Mutating a minibinder against a bacterial HTH cro/C1-type domain-containing protein

A lone phenylalanine, set in a helix among acidic and aliphatic side chains, is the most distinctive residue of this site. The target is a bacterial HTH cro/C1-type domain-containing protein, and the 82-residue minibinder meets it with two helices.

Target sequence: MSSYQAYKKNVLKDPEIKAEYEALEPEFDIIQALIDARLQQHLTQKELSGRTGITQADISRIENGTRNPSLNMIKKLAKALNMQLKLEFIPVSAKNKN

Starting binder: GKKRAIYKYNRARRRFEANPSSEINYKIAIIILYNAIEILKELLTPEGAAGLSDDEIEAVRDQLRLSKEEVETYKRRWAAAQ

Co-folded model of the target and the binder:
Amino acid sequence: MSSYQAYKKNVLKDPEIKAEYEALEPEFDIIQALIDARLQQHLTQKELSGRTGITQADISRIENGTRNPSLNMIKKLAKALNMQLKLEFIPVSAKNKN
Amino acid sequence: GKKRAIYKYNRARRRFEANPSSEINYKIAIIILYNAIEILKELLTPEGAAGLSDDEIEAVRDQLRLSKEEVETYKRRWAAAQ
Repeated sequence: MSSYQAYKKNVLKDPEIKAEYEALEPEFDIIQALIDARLQQHLTQKELSGRTGITQADISRIENGTRNPSLNMIKKLAKALNMQLKLEFIPVSAKNKN
Repeated sequence: GKKRAIYKYNRARRRFEANPSSEINYKIAIIILYNAIEILKELLTPEGAAGLSDDEIEAVRDQLRLSKEEVETYKRRWAAAQ
């Protein structure tokens, strides 16, 4: 086990830190979906900026992680990309009782 | 992939910079920096460096040095914010 792996394992024993670390994955999944939709429609960040009123610089920052988009920004981006926004909240430790 | 790793690094960095007294933000940023350091170290092994030019190897060495310096910078900022 590398020193990185040992450090990571030890730090992630704290459930609050683990939850915050793991939350980065679904956060990026949202961003990846936005990037994929923009590229599939052959839109530049500038063209998407024109459709949403969000600056090109802010779209670039949203896509690379230097700015966290608000829910309102995500809604505007999805509308401009002809995408339907669907949210699912999946229980972490739910058990099916049958 | 590489885009996911860059995104996660930028998010972790921004969170720590916005609240450098937060132990959670600090530790997450450090995990992600250590991961980047491990990747760069792997590129400098004989197997990882196969097919890299001397200029590319030098660039990886420079980035590794900068990443290690960034870890120390984050340690100092967190300590100062305590």

Nothing here is measured in a lab: the structures and the effect of each mutation are all computed. Each mutant is built on, and compared with, the incumbent, meaning the best design so far. Mutations are always in the binder, and target residues are marked as such.

1. N10S versus the incumbent: the mutant is predicted to bind far more weakly. In helix 1, the binder's N10 hydrogen-bonds to the backbone of target N64 and rests against target G65 and T66. With serine, no reliable bound arrangement emerges, perhaps because the shorter side chain cannot reach that backbone. The asparagine stays.

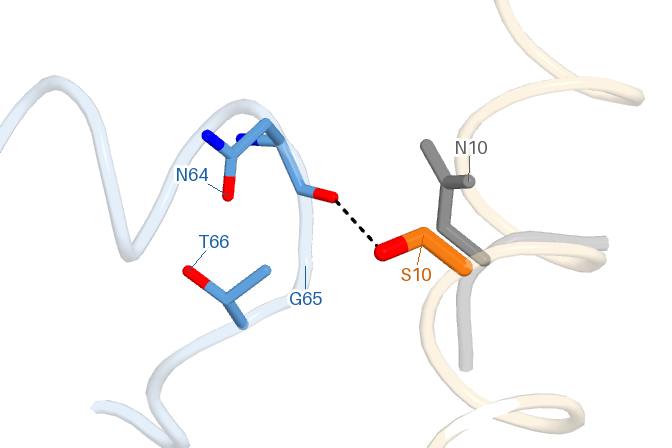
N10S beside target N64, G65 and T66, with the old side chain gray, the new one orange and target residues blue. Here and below, any dashes link polar atoms that lie close in one sampled model; some don't hold up in repeat predictions, and the text doesn't count them.

2. Next to the incumbent, I31L with K41E is predicted to bind far better. In helix 2, leucine keeps isoleucine's contacts with target Y7, K8, V11 and Y21 but drops target L12, while position 41 has no steady partner before or after. Elsewhere, binder K8 trades target L24 and E25 for target F28. These contacts do not clearly explain so large a gain, and neither mutation can be credited alone. Both carry forward.

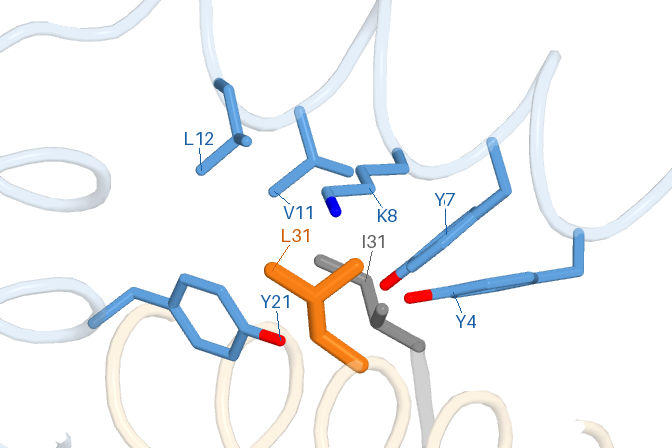
I31L among target Y7, K8, V11, L12 and Y21.

3. All told, Y7E is expected to bind much more weakly. The binder's tyrosine, in helix 1, hydrogen-bonds to target E27 and lies against target F28, I31, N64 and G65. The mutant cannot be placed on the target with confidence. A carboxylate probably suits this partly greasy, partly acidic patch poorly, and the incumbent stands.

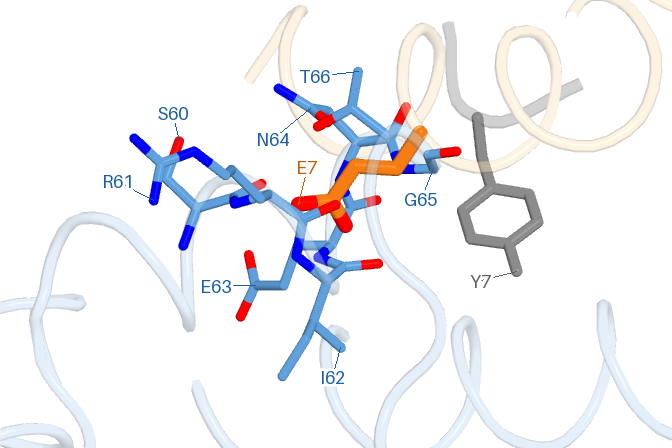
Y7E laid onto the earlier design's pose, near target E63, N64 and G65.

4. For R4F, the computed call is improved binding. Arginine in helix 1 forms salt bridges with target E25 and D29, whereas phenylalanine settles against target F28, I31, Q32 and I35. Covering this largely nonpolar helix face is apparently worth more than the ion pairs, which must compete with water. R4F joins the incumbent.

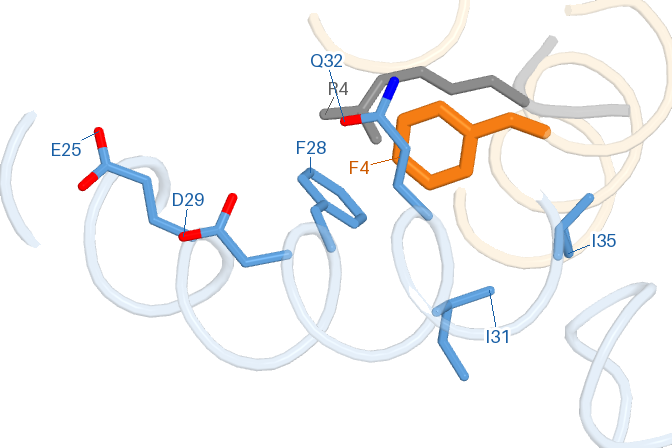
R4F with target E25, F28, D29, I31, Q32 and I35.

5. With K8L and L31I in place, the binder is predicted to hold the target better. Position 8 touches target F28 either way, but leucine offers that ring an uncharged neighbor. Binder L31, by now against target K8, L12 and Y21, reverts to isoleucine and adds target Y7 and V11, while binder N35 gains a hydrogen bond to target Y21. Either mutation could be responsible, and both are kept.

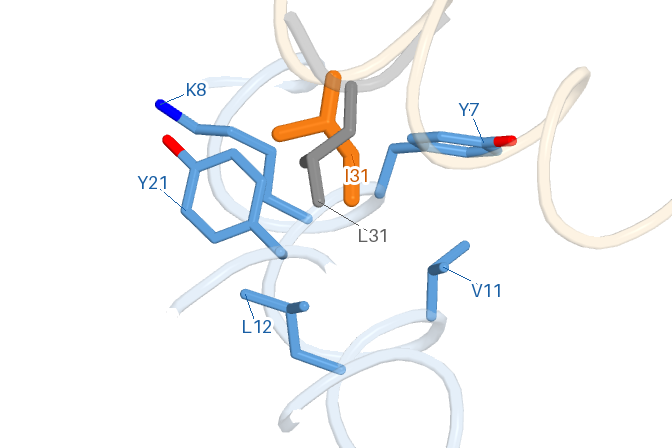
L31I among target Y7, K8, V11, L12 and Y21.

6. So, K27V versus the incumbent: predicted binding is about the same. Lysine in helix 2 leans on target V11, and valine keeps that contact and adds target I17. Binder I24 meanwhile moves from target I17 to target E20, so the packing may simply be redistributed. The mutation is not kept.

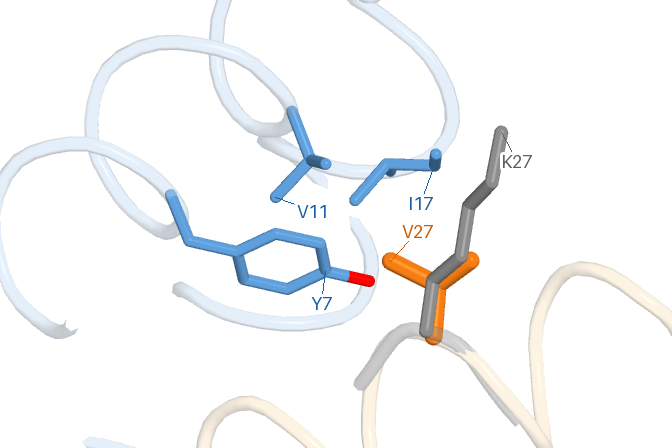
K27V near target Y7, V11 and I17.

7. Next to the incumbent, I31A with Y34F is modelled as binding about equally well. Alanine retains only target Y21 from isoleucine's broad patch, while phenylalanine lies against target Y4 and Y7 just as tyrosine does. Neither the bulk at binder position 31 nor the hydroxyl at 34 seems essential, though paired mutations can mask each other. The incumbent is unchanged.

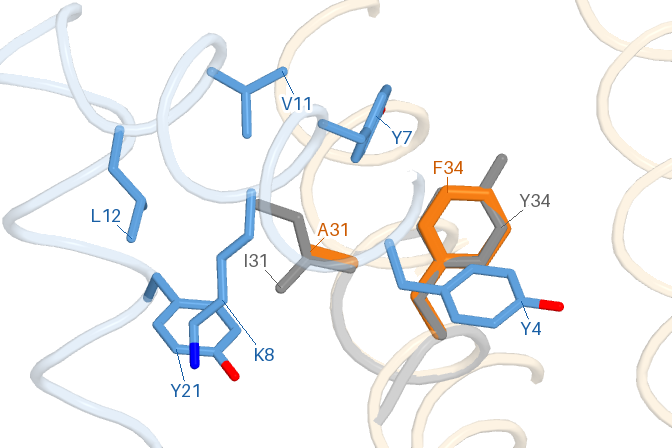
I31A and Y34F with target Y4, Y7, K8, V11, L12 and Y21.

8. All told, G48S makes no real difference to predicted binding. This is a binder loop position where neither glycine nor serine keeps in contact with the target, which is the likely reason. Glycine stays.

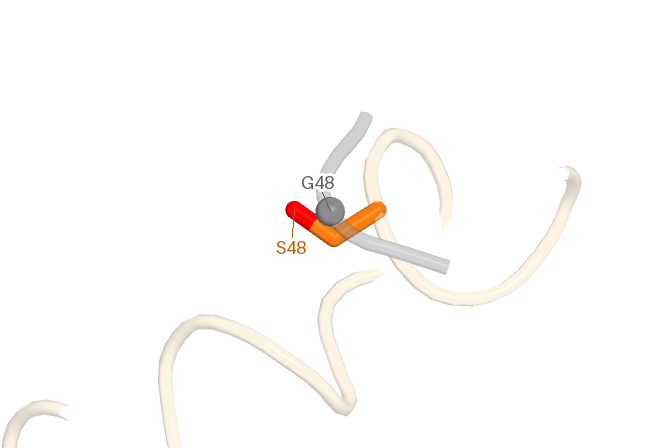
G48S, with no target residue close enough to be drawn.

9. For R11Y with N35I, the computed call is weakened binding. Binder R11 gives up a salt bridge with target E27, and the tyrosine lies against target L24 and F28 instead. Binder N35 gives up hydrogen bonds to target K8 and Y21, leaving isoleucine simply resting on the latter. The new packing seems not to repay the lost polar bonds, but the blame cannot be divided. Both are dropped.

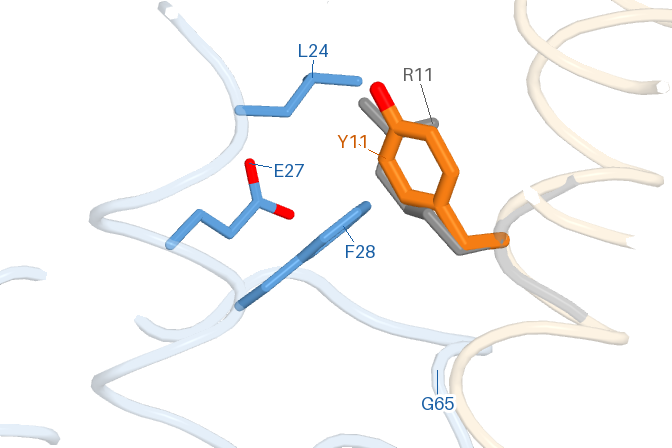
R11Y near target L24, E27, F28 and G65.

10. With K3R and R15E in place, the binder is expected to bind about as before. In helix 1, K3 touches target I35 and L39, and arginine keeps only the first, remaining just as positive beside target R38. Binder R15 pairs with target E20, whereas glutamate merely grazes target L24. That salt bridge looks dispensable, at least in this combination. Neither mutation is adopted.

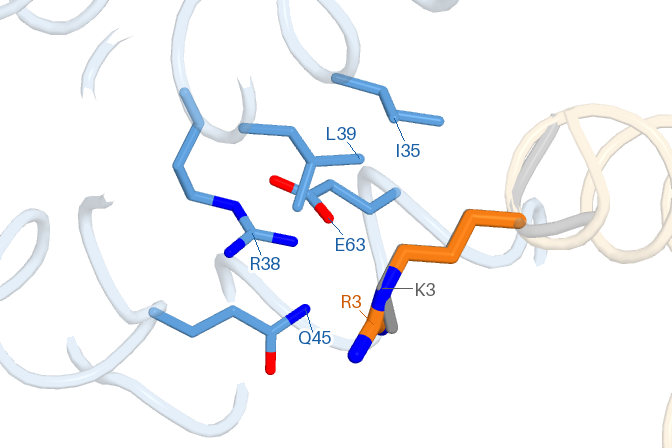
K3R near target I35, R38 and L39.

11. Y7V with I31V versus the incumbent: the mutant is predicted to bind far more weakly. The binder's Y7 now spans target F28, I31, E63, N64 and G65, of which valine reaches only I31 and N64. At binder position 31, valine keeps the patch apart from target L12. Since even alanine is tolerated there in mutant 7, the missing ring is the likelier cause. Both are discarded.

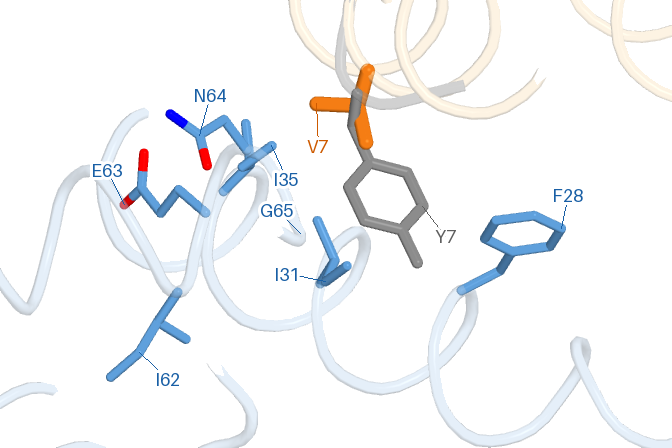
Y7V with target F28, I31, E63, N64 and G65.

12. Next to the incumbent, Y7F with I24V is predicted to bind about equally well. Phenylalanine reproduces the tyrosine's contacts, from target F28 across to target G65, suggesting that the ring matters more than the hydroxyl. At binder position 24, valine keeps target I17 and lets go of target E16. The incumbent stays.

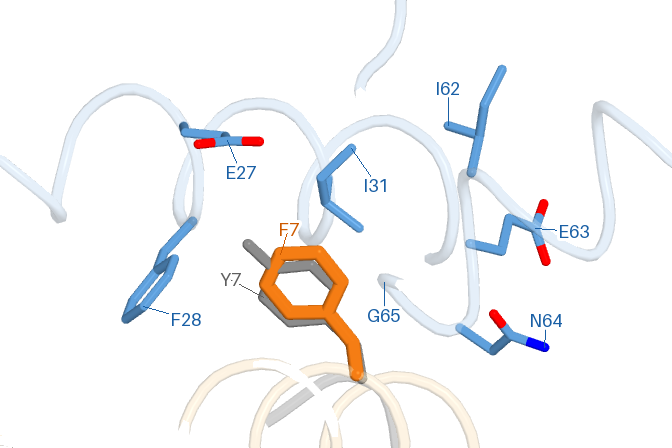
Y7F with target F28, I31, E63, N64 and G65.

13. All told, Y7E, made this time on the present incumbent, is computed to bind much more weakly. Of the tyrosine's partners, glutamate keeps only target F28. The binder shifts on the target, with its K3 leaving target I35 and its L8 leaving target F28. This fits the idea that a ring at position 7 seats helix 1, and tyrosine is retained.

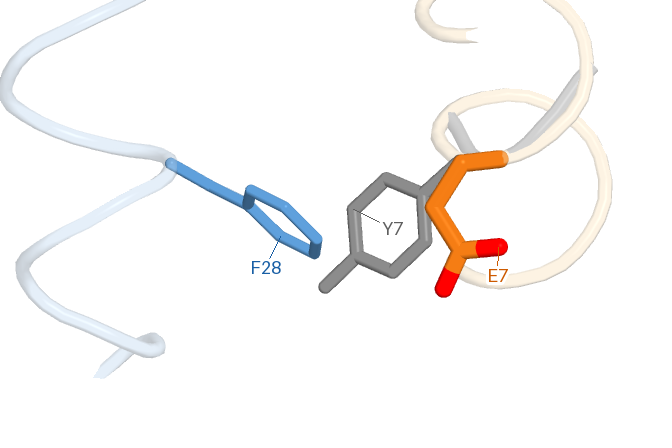
Y7E beside target F28, with the old binder laid onto the new pose.

14. For I31A alone, the computed call is essentially unchanged binding. Alanine again loses target Y7, K8, V11 and L12 and keeps target Y21. Binder K27 gains a backbone hydrogen bond with target Y7, and binder R14 picks up target T66, which may compensate. A side chain can evidently touch a broad patch without being needed. The mutation is not carried forward.

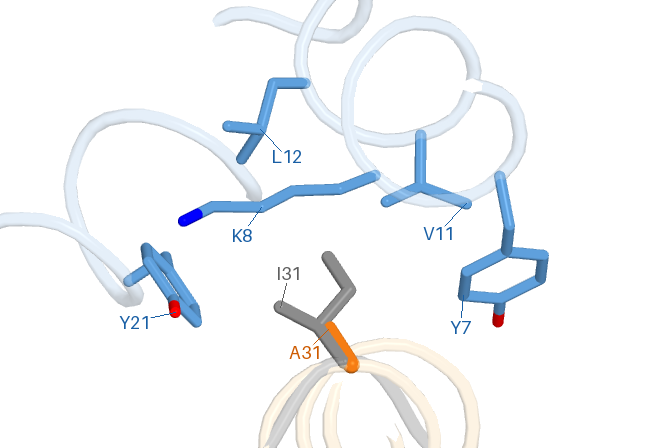
I31A among target Y7, K8, V11, L12 and Y21.

15. With R11M and N35V in place, the binder is expected to bind worse. Methionine still touches target E27 but cannot form arginine's salt bridge, and valine only brushes target K8 and Y21, to which asparagine hydrogen-bonds. As in mutant 9, both polar side chains go together, so at least one probably matters. Neither mutation is kept.

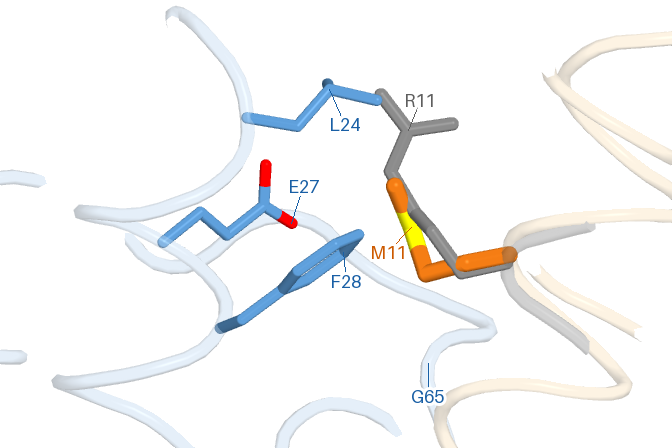
R11M near target L24, E27, F28 and G65.

16. So, K3Y versus the incumbent: they are predicted to bind about the same. Tyrosine rests on target I35 and L39 as lysine does, and removes the positive charge near target R38. That repulsion presumably costs little, and lysine stays.

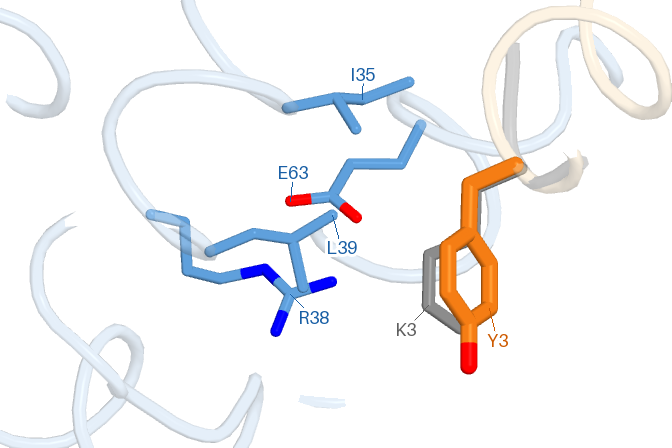
K3Y near target I35, R38, L39 and E63.

The best design overall is mutant 5, which is predicted to bind far better than the start, with a confidently modelled interface. It carries R4F, K8L and K41E, position 31 having returned to isoleucine. In this complex, binder E41 hydrogen-bonds to target Y4, a contact not seen steadily in mutant 2.

Final binder: GKKFAIYLYNRARRRFEANPSSEINYKIAIIILYNAIEILEELLTPEGAAGLSDDEIEAVRDQLRLSKEEVETYKRRWAAAQ

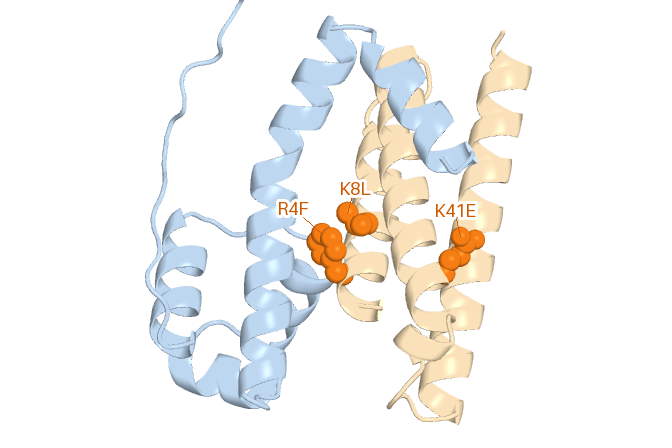
The whole final complex, with the target pale blue, the binder pale orange and the side chains that differ from the start as orange spheres.

What the predictions favor against this target is, first, nonpolar cover from helix 1 around target F28 and I31. That means an aromatic ring at binder position 7, either tyrosine or phenylalanine, and phenylalanine over arginine at position 4, the only gain traced to a single mutation. Binder L8 and E41 belong to improved designs, but neither is tested alone.

They also favor particular polar contacts: binder N10 for the backbone of target N64 and, judged only as a pair, binder R11 for target E27 and binder N35 for target K8 and Y21. Binder positions 3, 15, 24, 27, 31, 34 and 48 appear more forgiving. The choices to avoid in the binder are glutamate and probably valine at 7, serine at 10, and swapping both 11 and 35 for more hydrophobic side chains.